The surface this antibody covers is mostly beta strand, bordered by loops and a short stretch of helix, with hydrophobic side chains lying among charged and polar ones. It belongs to FeoA from Cyclobacteriaceae, a component of the bacterial ferrous iron uptake system.

The target sequence is: MTADQLKISHSAIIEDLIDSPLKVNLMELGFLPGKKITLQFKAPSNGPLAFLIENTLLALRKQEAALLQVKIIS

The binder is an antibody Fv, a pair of heavy-chain and light-chain variable domains, and it starts as: VH: QITLKESGPTLVKPTQTLTLTCTFSGFSLSIPEILPSWIRQPPGKALEWLASILANDDKLNNPSLKSRLTVTKDTSKNQVVLTMTNMDPVDTATYYCARLSFDYLKWPTIDIWGQGTLVTVSS VL: DIQMTQSPSSLSTSVGDRVTITCRASQDIRNRLAWYQQKPGKAPKLLIYAASSLQSGVASRFSGSGSGTDFTFTISSLQPEDVATYFCQQDKKLPLTFGQGTKLEIK

Structure prediction before any mutation:
Amino acid sequence: MTADQLKISHSAIIEDLIDSPLKVNLMELGFLPGKKITLQFKAPSNGPLAFLIENTLLALRKQEAALLQVKIIS
Amino acid sequence: QITLKESGPTLVKPTQTLTLTCTFSGFSLSIPEILPSWIRQPPGKALEWLASILANDDKLNNPSLKSRLTVTKDTSKNQVVLTMTNMDPVDTATYYCARLSFDYLKWPTIDIWGQGTLVTVSS
Amino acid sequence: DIQMTQSPSSLSTSVGDRVTITCRASQDIRNRLAWYQQKPGKAPKLLIYAASSLQSGVASRFSGSGSGTDFTFTISSLQPEDVATYFCQQDKKLPLTFGQGTKLEIK
Repeated sequence: MTADQLKISHSAIIEDLIDSPLKVNLMELGFLPGKKITLQFKAPSNGPLAFLIENTLLALRKQEAALLQVKIIS
Repeated sequence: QITLKESGPTLVKPTQTLTLTCTFSGFSLSIPEILPSWIRQPPGKALEWLASILANDDKLNNPSLKSRLTVTKDTSKNQVVLTMTNMDPVDTATYYCARLSFDYLKWPTIDIWGQGTLVTVSS
Repeated sequence: DIQMTQSPSSLSTSVGDRVTITCRASQDIRNRLAWYQQKPGKAPKLLIYAASSLQSGVASRFSGSGSGTDFTFTISSLQPEDVATYFCQQDKKLPLTFGQGTKLEIK
């Protein structure tokens, strides 16, 4: 699944990044394979998805979060 | 015009609980990109981030102070409240509320600060 | 916690001079650094974010550079209204941490 499909307060491990012009930028922000992310909140009306990663809060658009392939931690 | 205004006591005795209120004008605290935050500056020392509150009312606290801090949000009054227990003279500082705002593909930025309120802790 | 160390603690210089202030992080923060200006009795004002990006409405004489652990803030030509305390802040990792500030004065 991709990170845009996470539910609020749920966590996942990043498995890979989908190839795109943003891949390097996302990796430079810290979205790397093996890193845990948590969806902290989701704004209404297709607003930002805010992820916590290594004590860092980063906002992504839905289409940007969809570039992160993740495995839910259950 | 967007303004943030801190209010509360200016003098607190050691061991007492401090309660400060920040009133936001010119925008709604229901906006999910906005993280109300509290920051303090002891006289002659660096600014210290205390806490932020998320749109879903989750809190991010400075770990060094987390047991002493409570932050709450009342969107109907457009207010955020800081409560800090067991005050000590070392907690004397100017307390600021601030607006931390998300931008996409960037770390959130503090774009607006309140004027600050000096709180003195004196026996 | 990431410690931020500014240098110098104070600086006195003349109108028109170039001002340079440095900030060092205790660990790699990439470009996750902001610079603020604070005048006495006033709220801090954001000048520069992401190490080198100028905030909207801020004069072009202000600039920032650096990455990793070493960062520089520059005023290309000091103006009288630039008398203030300047400080850096990292936003790479919580807790957010600030430099102790540099007090800038005119001779």

Residues are numbered sequentially along each chain, with no antibody numbering scheme. Every structure and binding effect here is computed, and none is measured. Each mutant is made from the current lead, the best design so far, and compared with it. The first lead is the starting design, which cannot be placed on FeoA with confidence.

## Heavy-chain L60D, F102P and P108L

If heavy-chain L60D in CDR-H2 is combined with F102P and P108L in CDR-H3, does binding suffer? No, it is predicted to hold steady. The edits add a negative charge, remove an aromatic ring and relocate a proline, but the binder has no reliable pose before or after. The starting design stays the lead.

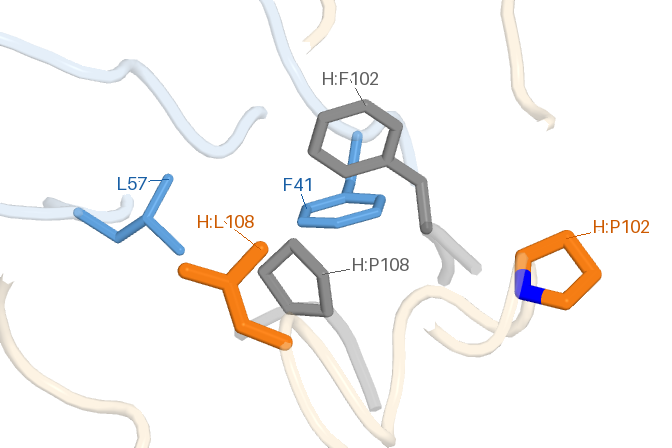
Heavy-chain F102P and P108L near target F41 and L57, with the old binder laid onto the new pose, old side chains in gray, new ones in orange and target residues in blue. These views use one predicted model apiece and draw its polar contacts as dashes; the text goes by what most predictions agree on, which may be fewer bonds.

## Heavy-chain D57G

Is heavy-chain D57G a gain or a loss for binding? A predicted loss. Glycine removes a charge from CDR-H2 and gives the backbone more freedom. That might loosen the loop, but neither version has dependable contacts to explain the result.

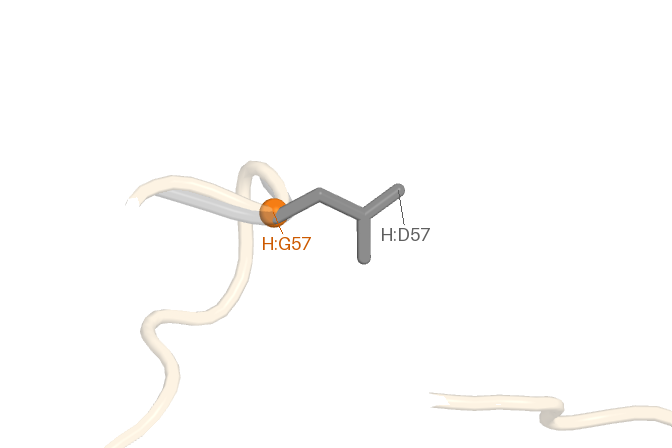
Heavy-chain D57G, with the old binder laid onto the new pose and no target residue close enough to draw.

## Heavy-chain D103P

What is the verdict on heavy-chain D103P: tighter, looser or the same? Looser, by prediction. Proline restricts the CDR-H3 backbone and removes an amide hydrogen, which may not suit this point in the loop. With the pose still unsettled, that is only a guess.

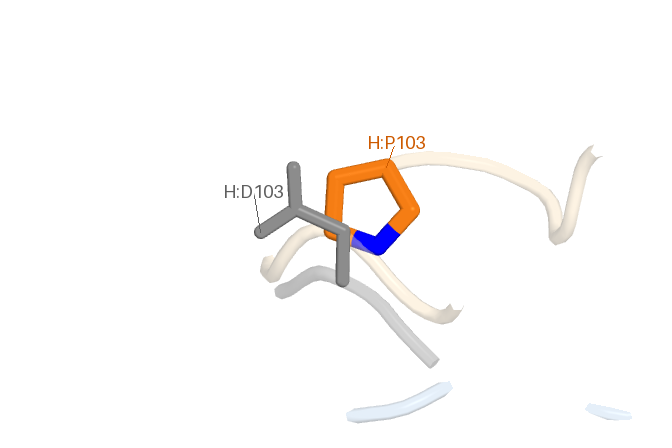
Heavy-chain D103P, with no target residue near enough to show.

## Light-chain R30Y

Would binding suffer with light-chain R30Y? No, the computed binding stays about level. Trading a positive charge in CDR-L1 for an aromatic ring leaves the binder's placement uncertain, and the edit is not kept.

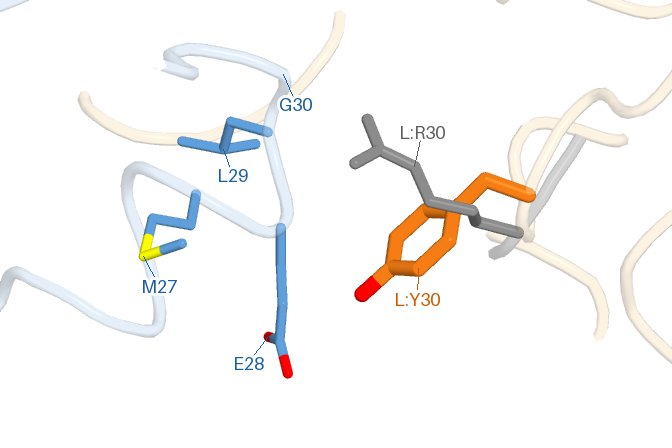
Light-chain R30Y beside target M27, E28, L29 and G30.

## Heavy-chain L105F

Does heavy-chain L105F bring a gain or a loss? The prediction is a loss. This CDR-H3 side chain stays hydrophobic but becomes larger and flatter. The ring may be harder to accommodate, though there is no trustworthy pose to check that against.

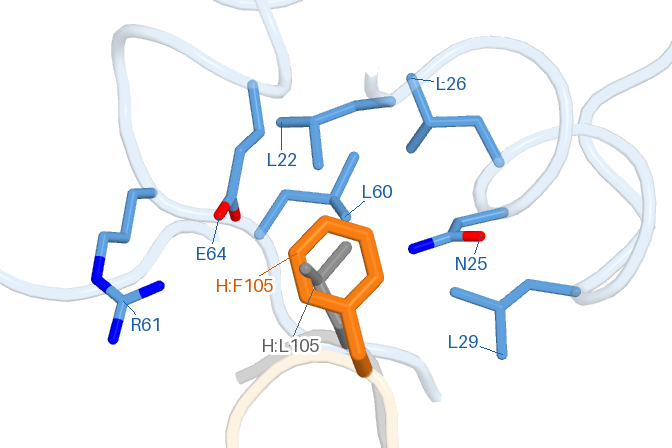
Heavy-chain L105F with target residues including L26, L29, L60 and R61.

## Heavy-chain P32A and P108V, light-chain R30K

Is binding tighter, looser or the same with heavy-chain P32A and P108V plus light-chain R30K? It is modelled as looser. CDR-H1 and CDR-H3 each lose a proline, while CDR-L1 keeps its positive charge. No firm contacts point to a culprit, and the starting design remains the current lead.

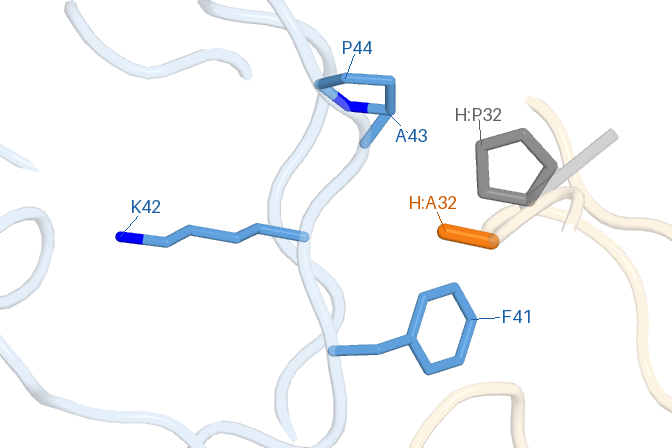
Heavy-chain P32A beside target F41, K42, A43 and P44.

## Heavy-chain P32T, L54V and D58G

If heavy-chain P32T, L54V and D58G are made together, does binding suffer? No, predicted binding improves, and the binder now takes up a well-defined pose.

In CDR-H1, heavy-chain T32 rests against target A43 and P44. In CDR-H2, heavy-chain V54 meets the ring of target F41, a natural partner for a compact hydrophobic side chain, while heavy-chain G58 makes no lasting contact. The edits arrive together, so none can claim the credit alone. All three carry forward in the new lead.

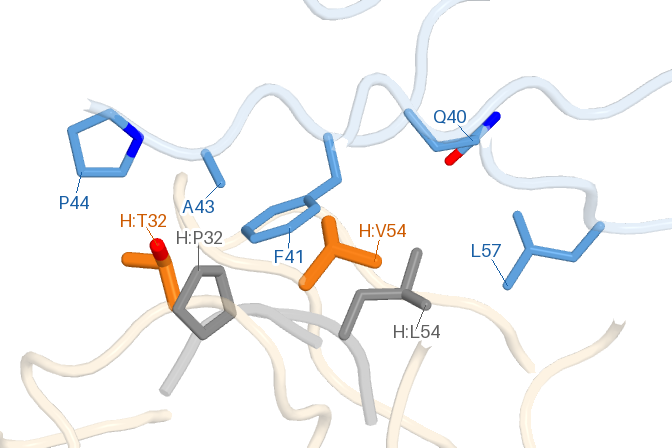
Heavy-chain P32T and L54V with target Q40, F41, A43, P44 and L57.

## Heavy-chain D103I

Would heavy-chain D103I be a gain or a loss? A computed gain. The aspartate in CDR-H3 only grazes target A59, and the isoleucine has no consistent target contact at all.

The interface shifts elsewhere. Heavy-chain K106 gains a backbone-to-backbone hydrogen bond with target A59 and a salt bridge with target E64. Meanwhile heavy-chain T32, E33 and A55 lose their packing against target A43, P48 and F41, respectively.

Proline also removed the charge here and fared worse, albeit in the starting design, so loop shape may matter more than charge. Isoleucine favors an extended backbone, which could help CDR-H3 line up with the target strand. D103I joins the current lead.

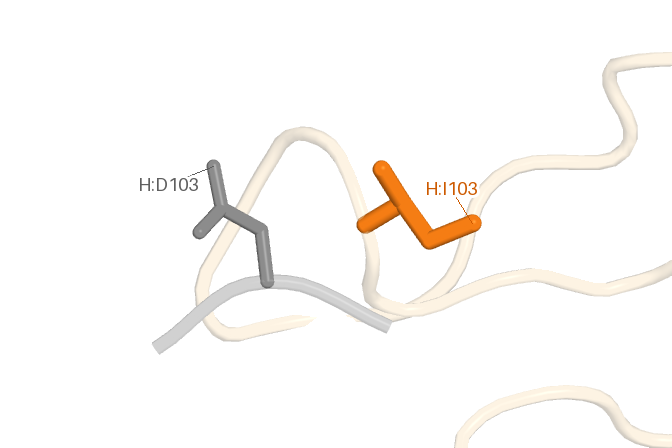
Heavy-chain D103I, with the old binder laid onto the new pose and no target residue within drawing range.

## Heavy-chain L35G, N56P and L60P

Tighter, looser or the same with heavy-chain L35G, N56P and L60P? Far looser in the prediction, with no reliable pose left. In the current lead, heavy-chain L35 in CDR-H1 leans on target F41. In CDR-H2, heavy-chain N56 contacts target I8, and heavy-chain L60 brushes target Q40, L52 and L57. Stripping one side chain and adding two prolines plausibly costs both packing and loop shape.

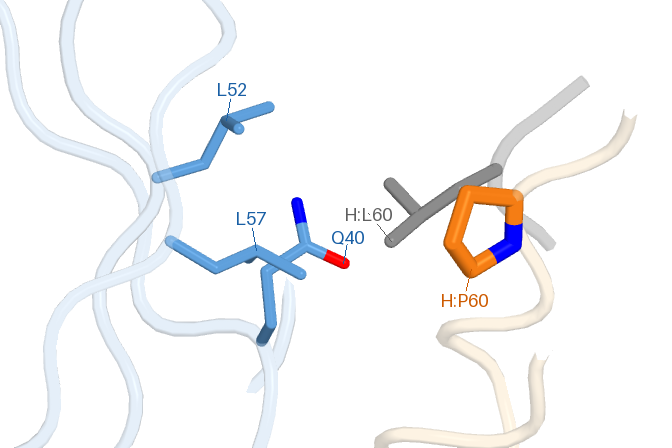
Heavy-chain L60P near target Q40, L52 and L57.

## Heavy-chain L60R, F102I and K106R

Does binding suffer under heavy-chain L60R, F102I and K106R? Yes, it is predicted to suffer badly, and the pose becomes uncertain.

In the lead, heavy-chain F102 covers a hydrophobic patch formed by target F41, A50, L57 and A59, which isoleucine may be too small to span. Arginine at heavy-chain 60 brings a charge near target L52 and L57. At heavy-chain 106 it keeps the charge that pairs with target E64 but changes its shape. Any of these could contribute.

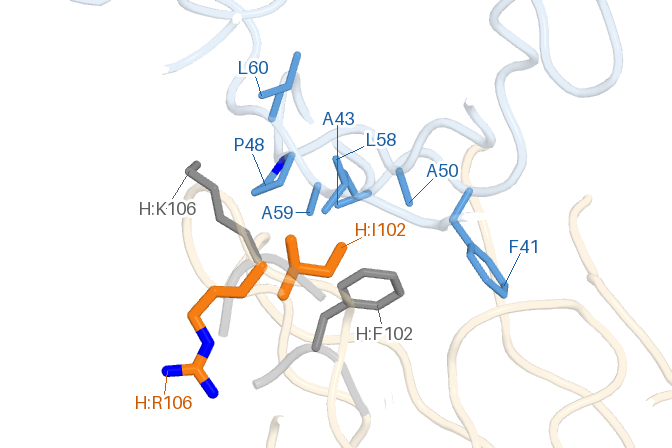
Heavy-chain F102I and K106R with target residues including F41, A50, L58 and A59.

## Heavy-chain F102M and W107I, light-chain L94H

Are heavy-chain F102M and W107I with light-chain L94H a gain or a loss? A large predicted loss, and the binder can no longer be placed reliably. CDR-H3 gives up two rings: F102 on the hydrophobic patch, and W107, which lightly touches target L57 and L58. The CDR-L3 edit alters a residue whose backbone hydrogen-bonds to that of target N55. The three effects cannot be separated.

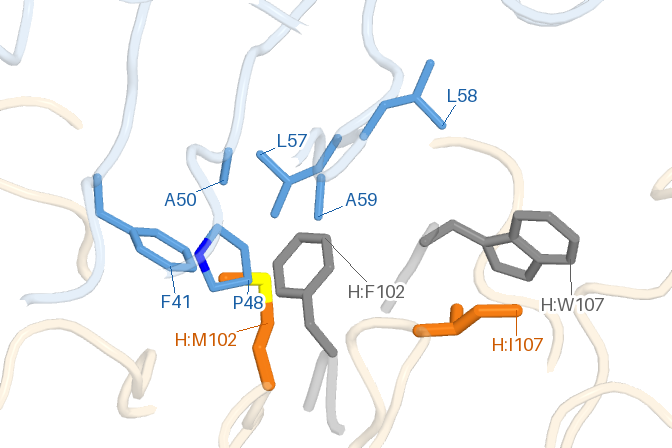
Heavy-chain F102M and W107I with target F41, P48, A50, L57, L58 and A59.

## Light-chain L94Q

What is the verdict on light-chain L94Q alone: tighter, looser or the same? Much looser, as computed, and the defined pose is gone. Light-chain L94 bonds to target N55 through its backbone, which glutamine could also do, so that contact does not explain the drop. Perhaps the leucine side chain helps hold CDR-L3 in position.

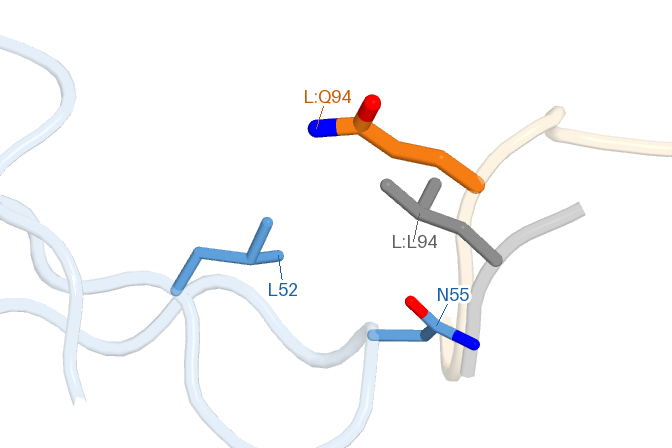
Light-chain L94Q beside target L52 and N55.

## Heavy-chain L35V

If heavy-chain L35V is made, does binding suffer? Yes, predicted binding weakens. Leucine reaches target F41, whereas valine, one carbon shorter, keeps no stable contact with FeoA. Both are hydrophobic, so reach seems to matter here. The lead keeps its leucine.

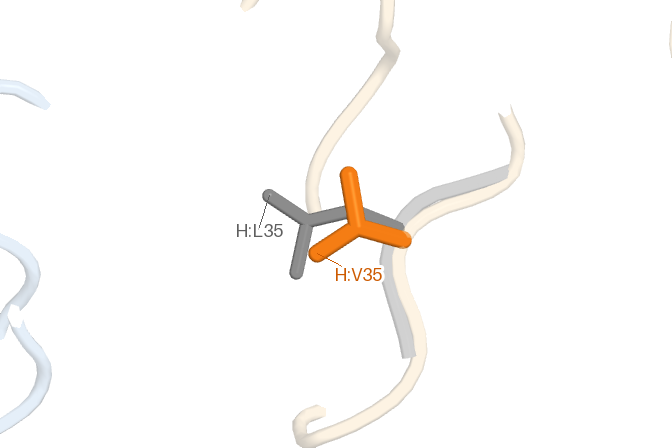
Heavy-chain L35V, with the old binder laid onto the new pose and no target residue close enough to appear.

## Heavy-chain L35D and F102I, light-chain K92L

Do heavy-chain L35D and F102I with light-chain K92L add up to a gain or a loss? A steep modelled loss, leaving no dependable pose. Both heavy-chain positions touch target F41 in the lead, and a charged aspartate and a smaller isoleucine probably suit that ring poorly. Light-chain K92 in CDR-L3 makes a backbone hydrogen bond to target T56, and its replacement may share the blame.

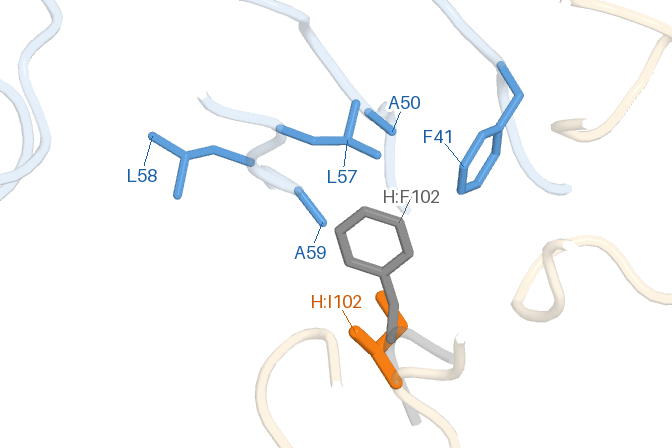
Heavy-chain F102I, with the mutant laid onto the earlier design's pose beside target F41, A50, L57, L58 and A59.

## Heavy-chain K106P

Does heavy-chain K106P make binding tighter, looser or the same? Far tighter, by prediction. The salt bridge to target E64 goes, but proline nestles against target L29 and L58 and keeps the backbone hydrogen bond with target A59. Proline has no amide hydrogen to donate, but its carbonyl can still accept one.

Its neighbors engage too. Heavy-chain L105 now lies against target A59 and R61, and heavy-chain W107 reaches target L29, although heavy-chain P108 loses its packing with target L57. A likely reading is that proline steadies CDR-H3 in a shape that fits while offering a nonpolar ring to the target's leucines. This mutant becomes the current lead.

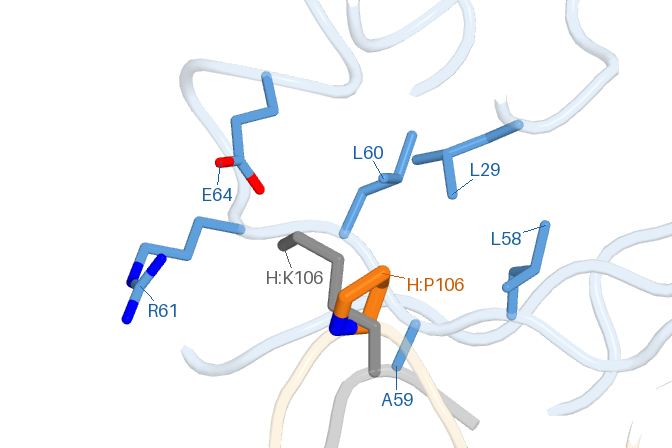
Heavy-chain K106P with target L29, L58, A59, L60, R61 and E64.

## Heavy-chain L105W

Would heavy-chain L105W make binding suffer? Yes, computed binding falls sharply. Tryptophan retains leucine's contacts with target A59 and R61 and adds target P48 and L60, so lost contacts cannot explain it. Phenylalanine also did worse here in the starting design, which suggests that bulky aromatics fit awkwardly even when they touch more of the target. Leucine stays.

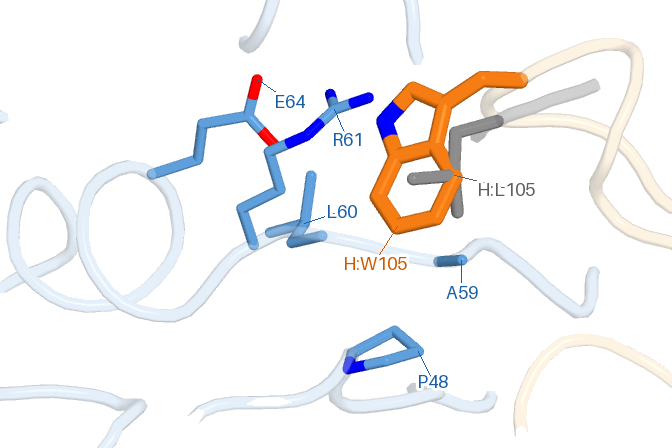
Heavy-chain L105W with target P48, A59, L60, R61 and E64.

## Heavy-chain P106M

Is heavy-chain P106M a gain or a loss? A large loss is predicted. Methionine preserves the packing against target L29 and L58 and the backbone bond with target A59. Elsewhere, though, heavy-chain L60, F102 and L105 lose their packing with target L57, A50 and A59, respectively. Methionine and lysine are both flexible and both trail proline by a wide margin, which suggests that proline's rigidity organizes the surrounding interface.

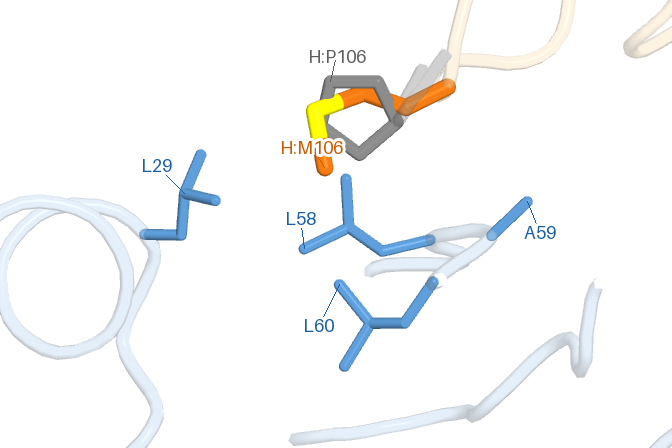
Heavy-chain P106M with target L29, L58, A59 and L60.

## What FeoA wants from a binder

The best design overall is the K106P mutant, which carries heavy-chain P32T, L54V, D58G, D103I and K106P with an unchanged light chain. It is predicted to bind far better than the start, through a confidently modelled interface.

Its sequence is: VH: QITLKESGPTLVKPTQTLTLTCTFSGFSLSITEILPSWIRQPPGKALEWLASIVANDGKLNNPSLKSRLTVTKDTSKNQVVLTMTNMDPVDTATYYCARLSFIYLPWPTIDIWGQGTLVTVSS VL: DIQMTQSPSSLSTSVGDRVTITCRASQDIRNRLAWYQQKPGKAPKLLIYAASSLQSGVASRFSGSGSGTDFTFTISSLQPEDVATYFCQQDKKLPLTFGQGTKLEIK

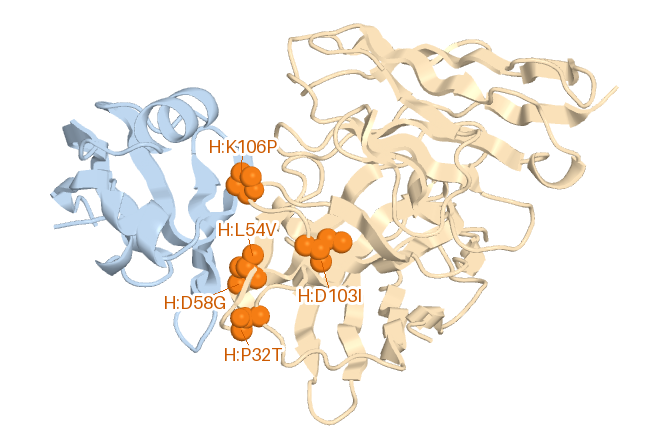
The whole final complex, with the target in pale blue, the binder in pale orange and side chains that differ from the start as orange spheres.

The predictions favor hydrophobic packing along the target strand from T56 to A59, secured by backbone hydrogen bonds. CDR-H3 supplies the core. Aromatic heavy-chain F102 covers target F41, A50 and L57 through A59, while heavy-chain W107 meets target L29, T56 and L58, though neither is tested by a single edit. Between them, the predictions prefer a medium-sized leucine at heavy-chain 105, a rigid proline at 106, and an isoleucine at 103 that seems to act indirectly.

Around that core, heavy-chain E33, L35 and A55 gather on target F41, with position 35 apparently needing leucine's reach, and heavy-chain L60 rests on target L57. The light chain provides a polar edge: its R30, K92, K93 and L94 hydrogen-bond to target E28, T56, E54 and N55, respectively, each through backbone on at least one side.

The predictions argue against aromatic bulk at heavy-chain 105, a flexible residue at 106, proline at 103, a shorter side chain at 35, and glutamine at light-chain 94. On this surface, they appear to reward a well-shaped loop with snug nonpolar contacts more than a salt bridge or a larger side chain.